A glutamate on a loop of gamma-glutamylcyclotransferase from Rhodobacterales stands out at this binding site: both helices of the starting minibinder reach it, as does the loop between them. Around it, the target offers arginines, nonpolar loop residues and an alanine-rich helix. All the structures and binding results that follow come from computation, and none has been measured.

Target sequence: MSPVRRIFGYGSLVNRLTHRYAEAAPARLPGFRRHWQGTRLREVAYLSVTEGDGHILGLAATVPEAEWEALDAREGAYLRHEHAEGLTFYRVARDNASPPGEQQPILLSYLDVVVHGFREEFGEDGARHFFETTDGWDRPILDDRKAPIYPRAHEQSAELMALTDAFLREIGCPVPG

Starting binder: MRKAREILREFLIDELIDSAIMFERLKEFAKKNGAWSEAKIDRAEEKFIEYIESIIEKLRKLE

A model of the two together, with the target as the first chain:
Amino acid sequence: MSPVRRIFGYGSLVNRLTHRYAEAAPARLPGFRRHWQGTRLREVAYLSVTEGDGHILGLAATVPEAEWEALDAREGAYLRHEHAEGLTFYRVARDNASPPGEQQPILLSYLDVVVHGFREEFGEDGARHFFETTDGWDRPILDDRKAPIYPRAHEQSAELMALTDAFLREIGCPVPG
Amino acid sequence: MRKAREILREFLIDELIDSAIMFERLKEFAKKNGAWSEAKIDRAEEKFIEYIESIIEKLRKLE
């Protein structure tokens, strides 16, 4: 019997509405932090990870063997890594990372999806943890809530959007009003 | 159980659609707000076309 491989999601994959993977459960990845990252493939920033103190919270899920190739394609700018805890995660490949000084913006519609996922899985403390363990907030944030650019955006409650805005304010990145 | 090849083909087709939608929305936002110069728009379109061509090539190899 082959070992079951599990993906560790730390961004949009924490939101169960973005995928249908089985046996999803809260998990952590020791020795890493999240950060916003531009890539050669996109004109907006998405999330990646790098080595750092502490841990990050995320979602571990079982990926059927037949779906791994499609998952690799979904993560086209990323490469697979295996953690000592037996989790598989994706990290932006060095060759696909945007050069230093390029400041691809963060889509607010994408950030809302991520915060929604953390709030659902870990409560408000988990949403706070996301902001506290994510670096790279010195990028522009595009307020696209009225006409979401992110294709997988879904409707967000006013309460959740207010929570996201409050955390952004706390870290010095207020959304223009 | 669905075959890996079929799942990958379905994803690549969905990715073409989602990528086109996202790119058009971003371009429209950038034009409306004056965020991109015409030169930036041209460069972004070239990158987008290269990306789409790469997905089409992957689809052809699945035939």

Each candidate modifies the baseline, meaning the best design so far, and is compared with it.

## Candidate 1: position 4

The first change is alanine 4 to tyrosine, early in the binder's first helix, where alanine rests against target Ala66. Predicted affinity decreases. Tyr4 hydrogen-bonds to target Glu69 instead, while binder Ile7 loses target Ala66 and binder Leu8 loses Glu69. The large ring probably disturbs its neighbors' fit.

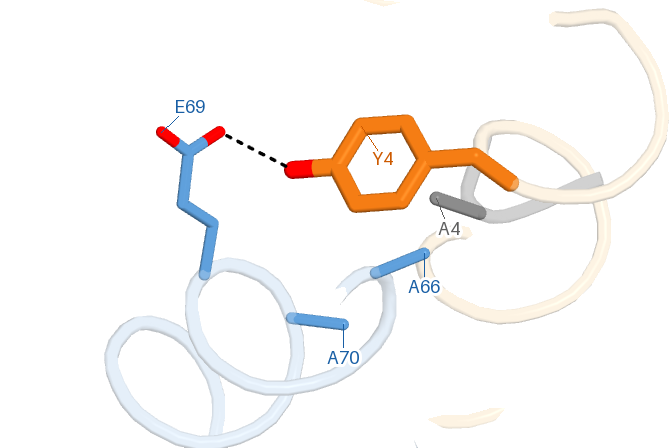
Alanine 4 to tyrosine near target Ala66, Glu69 and Ala70, with the old side chain gray, the new one orange and target residues blue. These views use one predicted model apiece and draw its polar contacts as dashes; the text follows the consensus of the predictions, so the two can differ.

## Candidate 2: position 15

Changing glutamate 15 to asparagine takes the charge from a first-helix residue that forms a salt bridge with target Arg42. Computed binding holds about level, and the baseline stays. Asn15 only grazes Arg42, which suggests that this salt bridge contributes little.

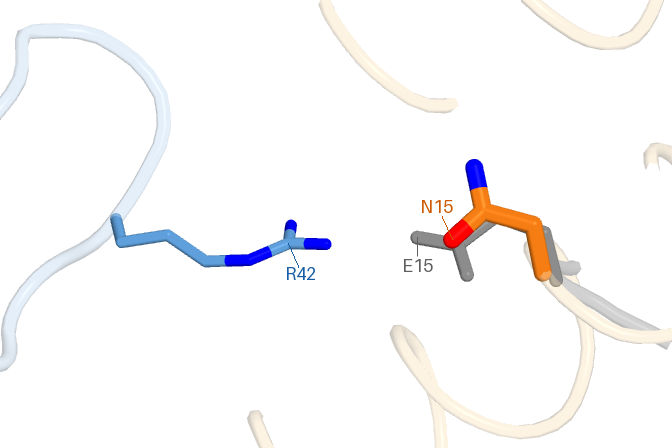
Glutamate 15 to asparagine beside target Arg42.

## Candidate 3: position 15

The same partner of target Arg42 now becomes aromatic: glutamate 15 to tyrosine. This candidate comes out far behind in the prediction. Tyr15 hydrogen-bonds to Arg42 and the backbone of target Arg74, but binder Tyr51 loses its packing against Arg42, and binder Ala4 leaves target Ala66. Since asparagine is tolerated, bulk is a likelier cause than lost charge.

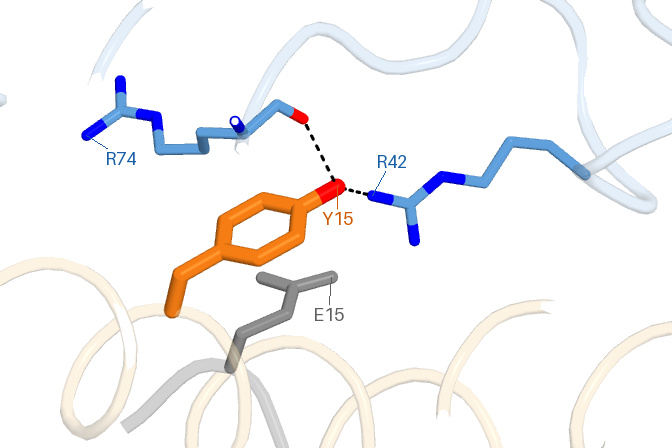
Glutamate 15 to tyrosine with target Arg42 and Arg74.

## Candidate 4: position 51

On the second helix, tyrosine 51 to isoleucine replaces a ring that lies against target Leu41 and Arg42 and hydrogen-bonds to the latter. The design underperforms in silico. Ile51 keeps only Leu41, and binder Lys40 loses its salt bridge to target Glu43. The shorter side chain seems to lack tyrosine's reach and polar tip.

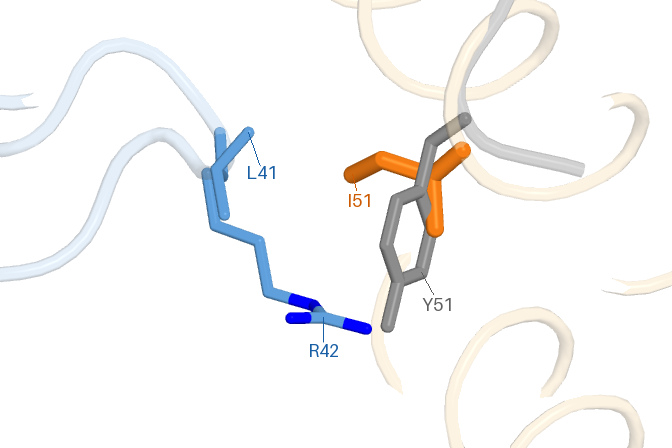
Tyrosine 51 to isoleucine near target Leu41 and Arg42.

## Candidate 5: positions 8, 26 and 40

This candidate combines leucine 8 to phenylalanine, leucine 26 to phenylalanine and lysine 40 to glutamate. On the target, Leu8 touches Glu69 and Ala70, Leu26 nestles among Glu43, Val44 and Ile149, and Lys40 pairs with Glu43.

Computed binding goes down. Phe8 keeps the same partners, but Phe26 retains only Glu43, Glu40 has no lasting contact, and binder Met22 loses target Val44. Poorer nonpolar packing and the lost salt bridge may both outweigh contacts gained elsewhere.

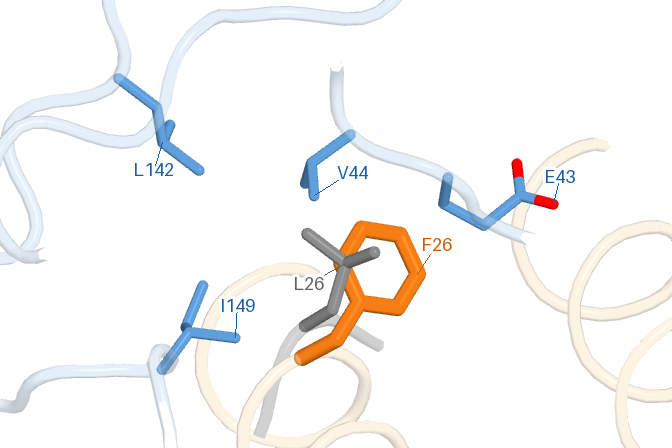
Leucine 26 to phenylalanine with target Glu43, Val44, Leu142 and Ile149.

## Candidate 6: position 8

Leucine 8 to glutamine puts a polar side chain where leucine meets target Glu69 and Ala70. Predicted affinity increases, and this becomes the baseline. Gln8 preserves that packing and adds a hydrogen bond to Glu69. Binder Phe11, Leu12 and Glu15 gain contacts with target Leu71, Ala73 and Arg74, respectively, though binder Ala4 leaves target Ala66. An amide can donate a hydrogen bond to glutamate, which plausibly helps the helices settle together.

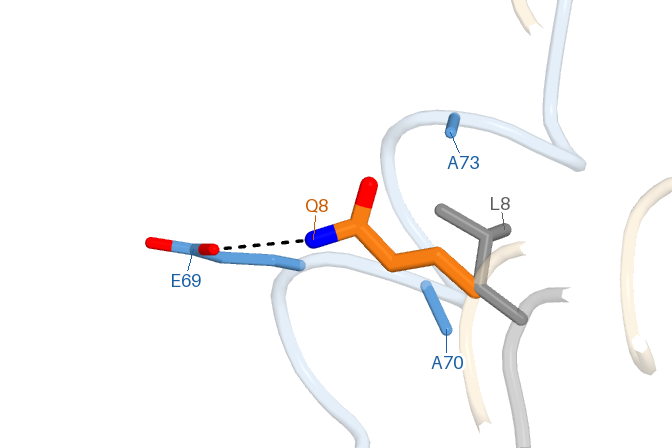
Leucine 8 to glutamine beside target Glu69, Ala70 and Ala73.

## Candidate 7: position 47

Lysine 47 to glutamate reverses a charge on the second helix. The lysine lies along target Arg40 and Leu41, hydrogen-bonds to the Arg42 backbone and forms a salt bridge with Glu43. The candidate comes out behind in the prediction. Glu47 gives up those interactions and sits close to Glu43, where the like charges probably repel.

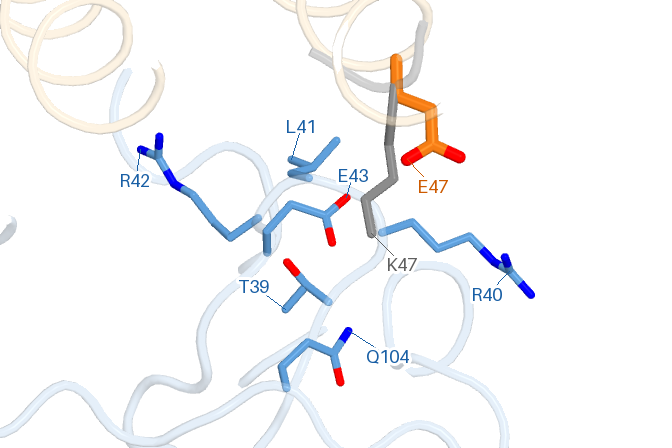
Lysine 47 to glutamate with target Thr39 through Glu43 and Gln104.

## Candidate 8: positions 7, 26 and 29

Here the changes are isoleucine 7 to valine, leucine 26 to valine and phenylalanine 29 to arginine. Ile7 contacts target Ala66 and Glu67, Leu26 meets target Glu43, Val44 and Ile149, and Phe29 covers target Leu142 and Ile149.

Predicted affinity decreases sharply. No reliable bound arrangement emerges, so contacts cannot explain the result. Shrinking two nonpolar side chains while charging a third may remove too much hydrophobic surface.

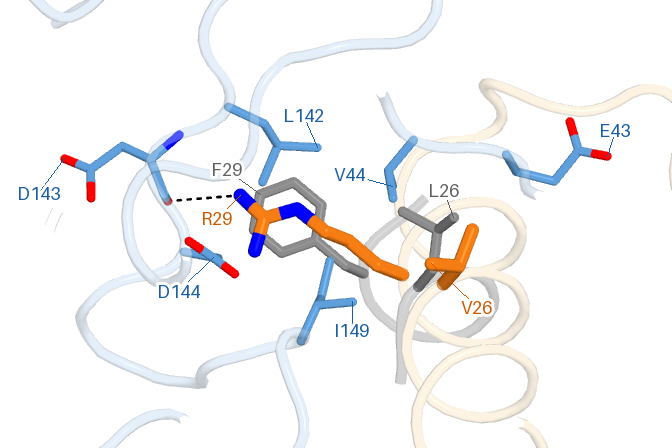
Phenylalanine 29 to arginine and leucine 26 to valine, with target residues including Glu43, Val44, Leu142 and Ile149.

## Candidate 9: positions 7, 26 and 29

The same residues, facing the target's helix and the patch around its Ile149, change differently: isoleucine 7 to arginine, leucine 26 to isoleucine and phenylalanine 29 to leucine.

The design underperforms by a wide margin in silico. Arg7 gains a salt bridge to target Glu67 but loses Ala66. Ile26 misses target Val44, Leu29 misses Ile149, and binder Met22 loses target Tyr46. Eroded packing is a plausible cause, though no single change can be blamed.

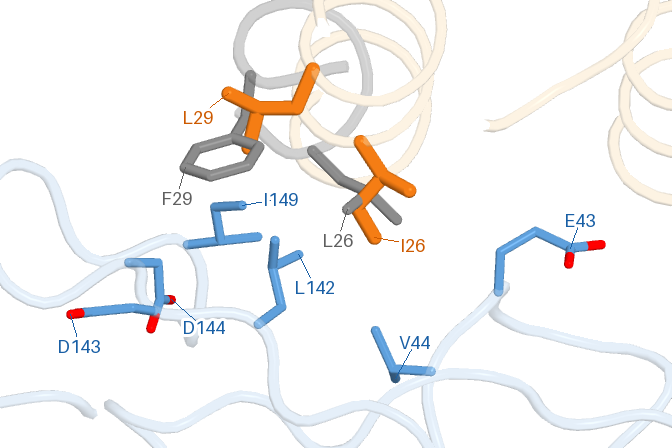
Leucine 26 to isoleucine and phenylalanine 29 to leucine near target Glu43, Val44, Leu142 and Ile149.

## Candidate 10: positions 15, 19 and 29

Along the first helix come glutamate 15 to asparagine, serine 19 to glutamate and phenylalanine 29 to asparagine. Glu15 pairs with target Arg42 and touches Arg74, Ser19 just brushes Arg42, and Phe29 rests on target Leu142 and Ile149.

Computed binding goes up, and all three changes join Gln8 in the baseline. Glu19 takes over the Arg42 salt bridge, Asn15 keeps Arg74, and Asn29 keeps both of phenylalanine's partners, although binder Lys47 loses some contact. Position 19 may present an acid to Arg42 more favorably, but that change is not tested alone.

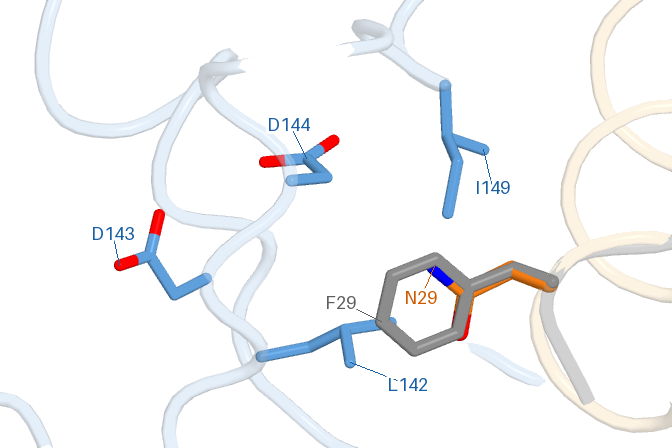
Phenylalanine 29 to asparagine with target Leu142, Asp143, Asp144 and Ile149.

## Candidate 11: position 21

Isoleucine 21 to threonine alters a first-helix residue with no persistent target contact. Predicted affinity is essentially unchanged, and the baseline keeps isoleucine. Thr21 also stays clear of the target, which probably explains the tolerance.

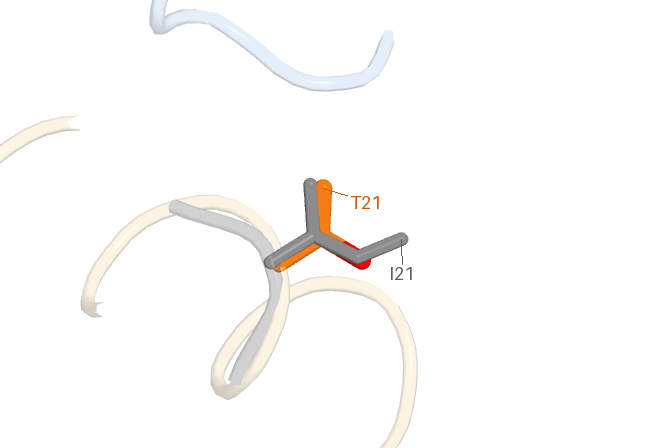
Isoleucine 21 to threonine, with no target residue near enough to draw.

## Candidate 12: position 26

Leucine 26 to arginine brings a positive charge to the spot among target Glu43, Val44 and Ile149. In the prediction, it comes out behind. Arg26 hydrogen-bonds to the Glu43 backbone and touches target Val44, Pro105 and Ile149, but forms no salt bridge. Holding an unpaired charge against nonpolar residues is likely costly.

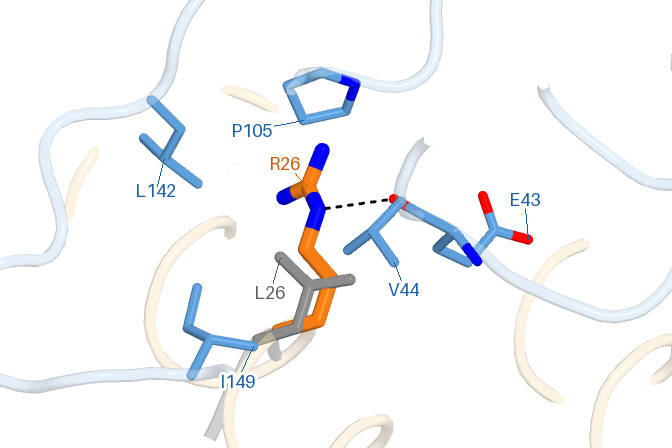
Leucine 26 to arginine among target Glu43, Val44, Pro105, Leu142 and Ile149.

## Candidate 13: position 51

Tyrosine 51 to phenylalanine removes the hydroxyl from a residue that, in this baseline, touches only target Leu41. Computed binding goes down. Phe51 has no stable hold on the target, and packing against target Arg42 shifts from binder Met22 to Glu19. The hydroxyl may help position the ring, although it has no hydrogen bond to the target here to explain the loss.

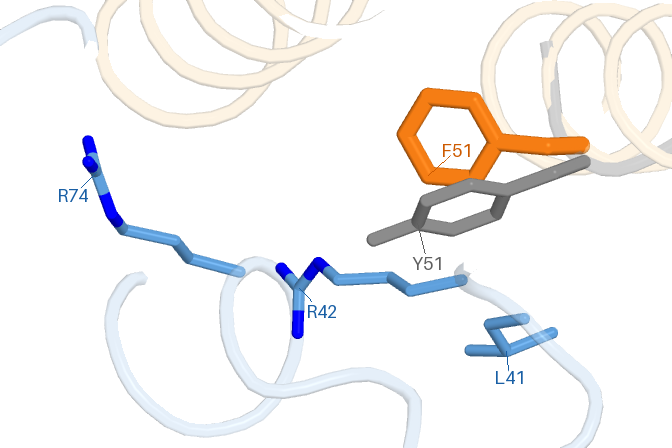
Tyrosine 51 to phenylalanine with target Leu41, Arg42 and Arg74.

## Candidate 14: position 26

Leucine 26 to alanine trims the side chain that meets target Glu43, Val44 and Ile149 to a methyl group. A large decrease in predicted affinity follows. Ala26 scarcely reaches Ile149 and loses the others, suggesting that filling this space is important.

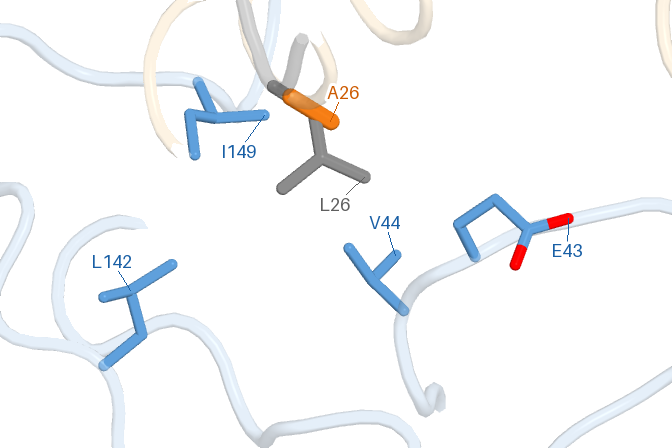
Leucine 26 to alanine near target Glu43, Val44, Leu142 and Ile149.

## Candidate 15: positions 21, 29 and 58

This candidate joins isoleucine 21 to threonine, asparagine 29 to phenylalanine and lysine 58 to methionine. Ile21 is off the interface, Asn29 touches target Leu142 and Ile149, and Lys58, on the second helix, hydrogen-bonds to the backbone of target Ala73.

It underperforms in silico. Phe29 keeps the same partners, while neither Thr21 nor Met58 engages the target. Because Thr21 is neutral alone, the cost probably lies in the lost hydrogen bond, the restored ring, or both.

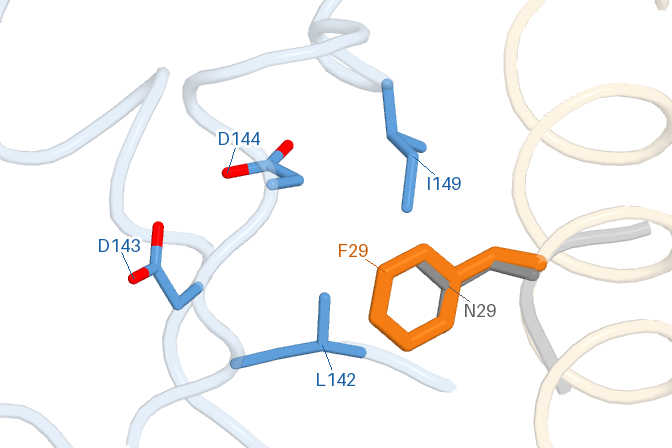
Asparagine 29 to phenylalanine with target Leu142, Asp143, Asp144 and Ile149.

## Candidate 16: position 18

Aspartate 18 to threonine neutralizes a first-helix residue that leans on target Pro151 and pairs with Arg152. Computed binding stays about the same, so the change is not kept. Thr18 retains Pro151 without the salt bridge, implying that this charge pair adds little.

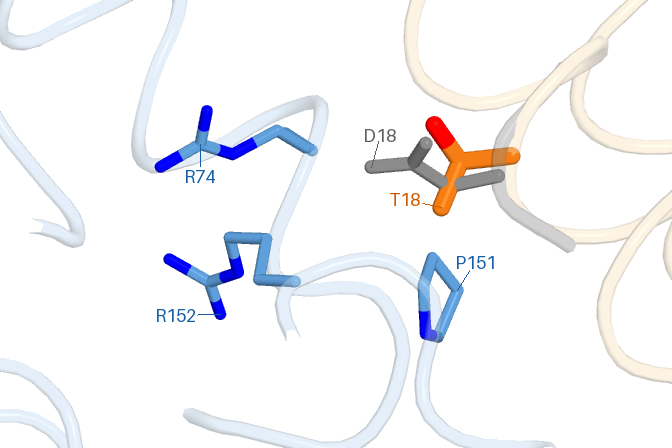
Aspartate 18 to threonine beside target Arg74, Pro151 and Arg152.

## What the predictions favor

The best design is candidate 10, which outperforms the starting binder in silico and has a confidently modelled interface. It carries Gln8, Asn15, Glu19 and Asn29.

Final binder: MRKAREIQREFLIDNLIDEAIMFERLKENAKKNGAWSEAKIDRAEEKFIEYIESIIEKLRKLE

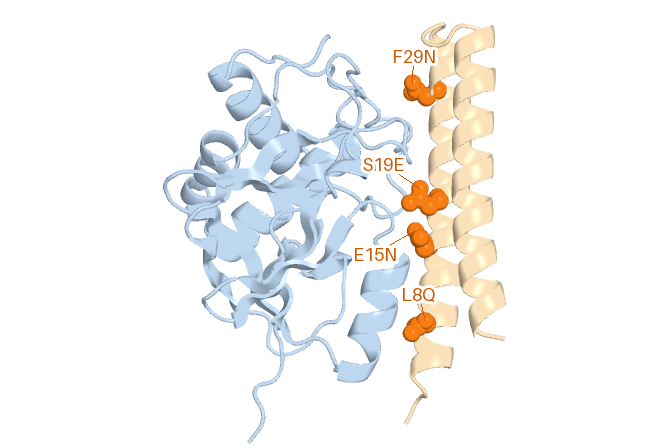
The final complex, with the target pale blue, the binder pale orange and side chains that differ from the start as orange spheres.

The predictions favor leucine at binder position 26, against target Val44 and Ile149, and tyrosine at 51, beside target Leu41. They also favor glutamine at 8 for target Glu69 and lysine at 47 for target Glu43. Glutamate at 19, facing target Arg42, is favored in combination with asparagines at 15 and 29. Binder Phe11 and Met22 supply further nonpolar packing, though neither is varied.

Binder positions 18 and 21 tolerate threonine, and position 15 needs no charge. The predictions argue against tyrosine at 4 or 15, an acid facing target Glu43, and a tiny or charged residue at 26. At this site, a new hydrogen bond is not expected to make up for disrupted packing.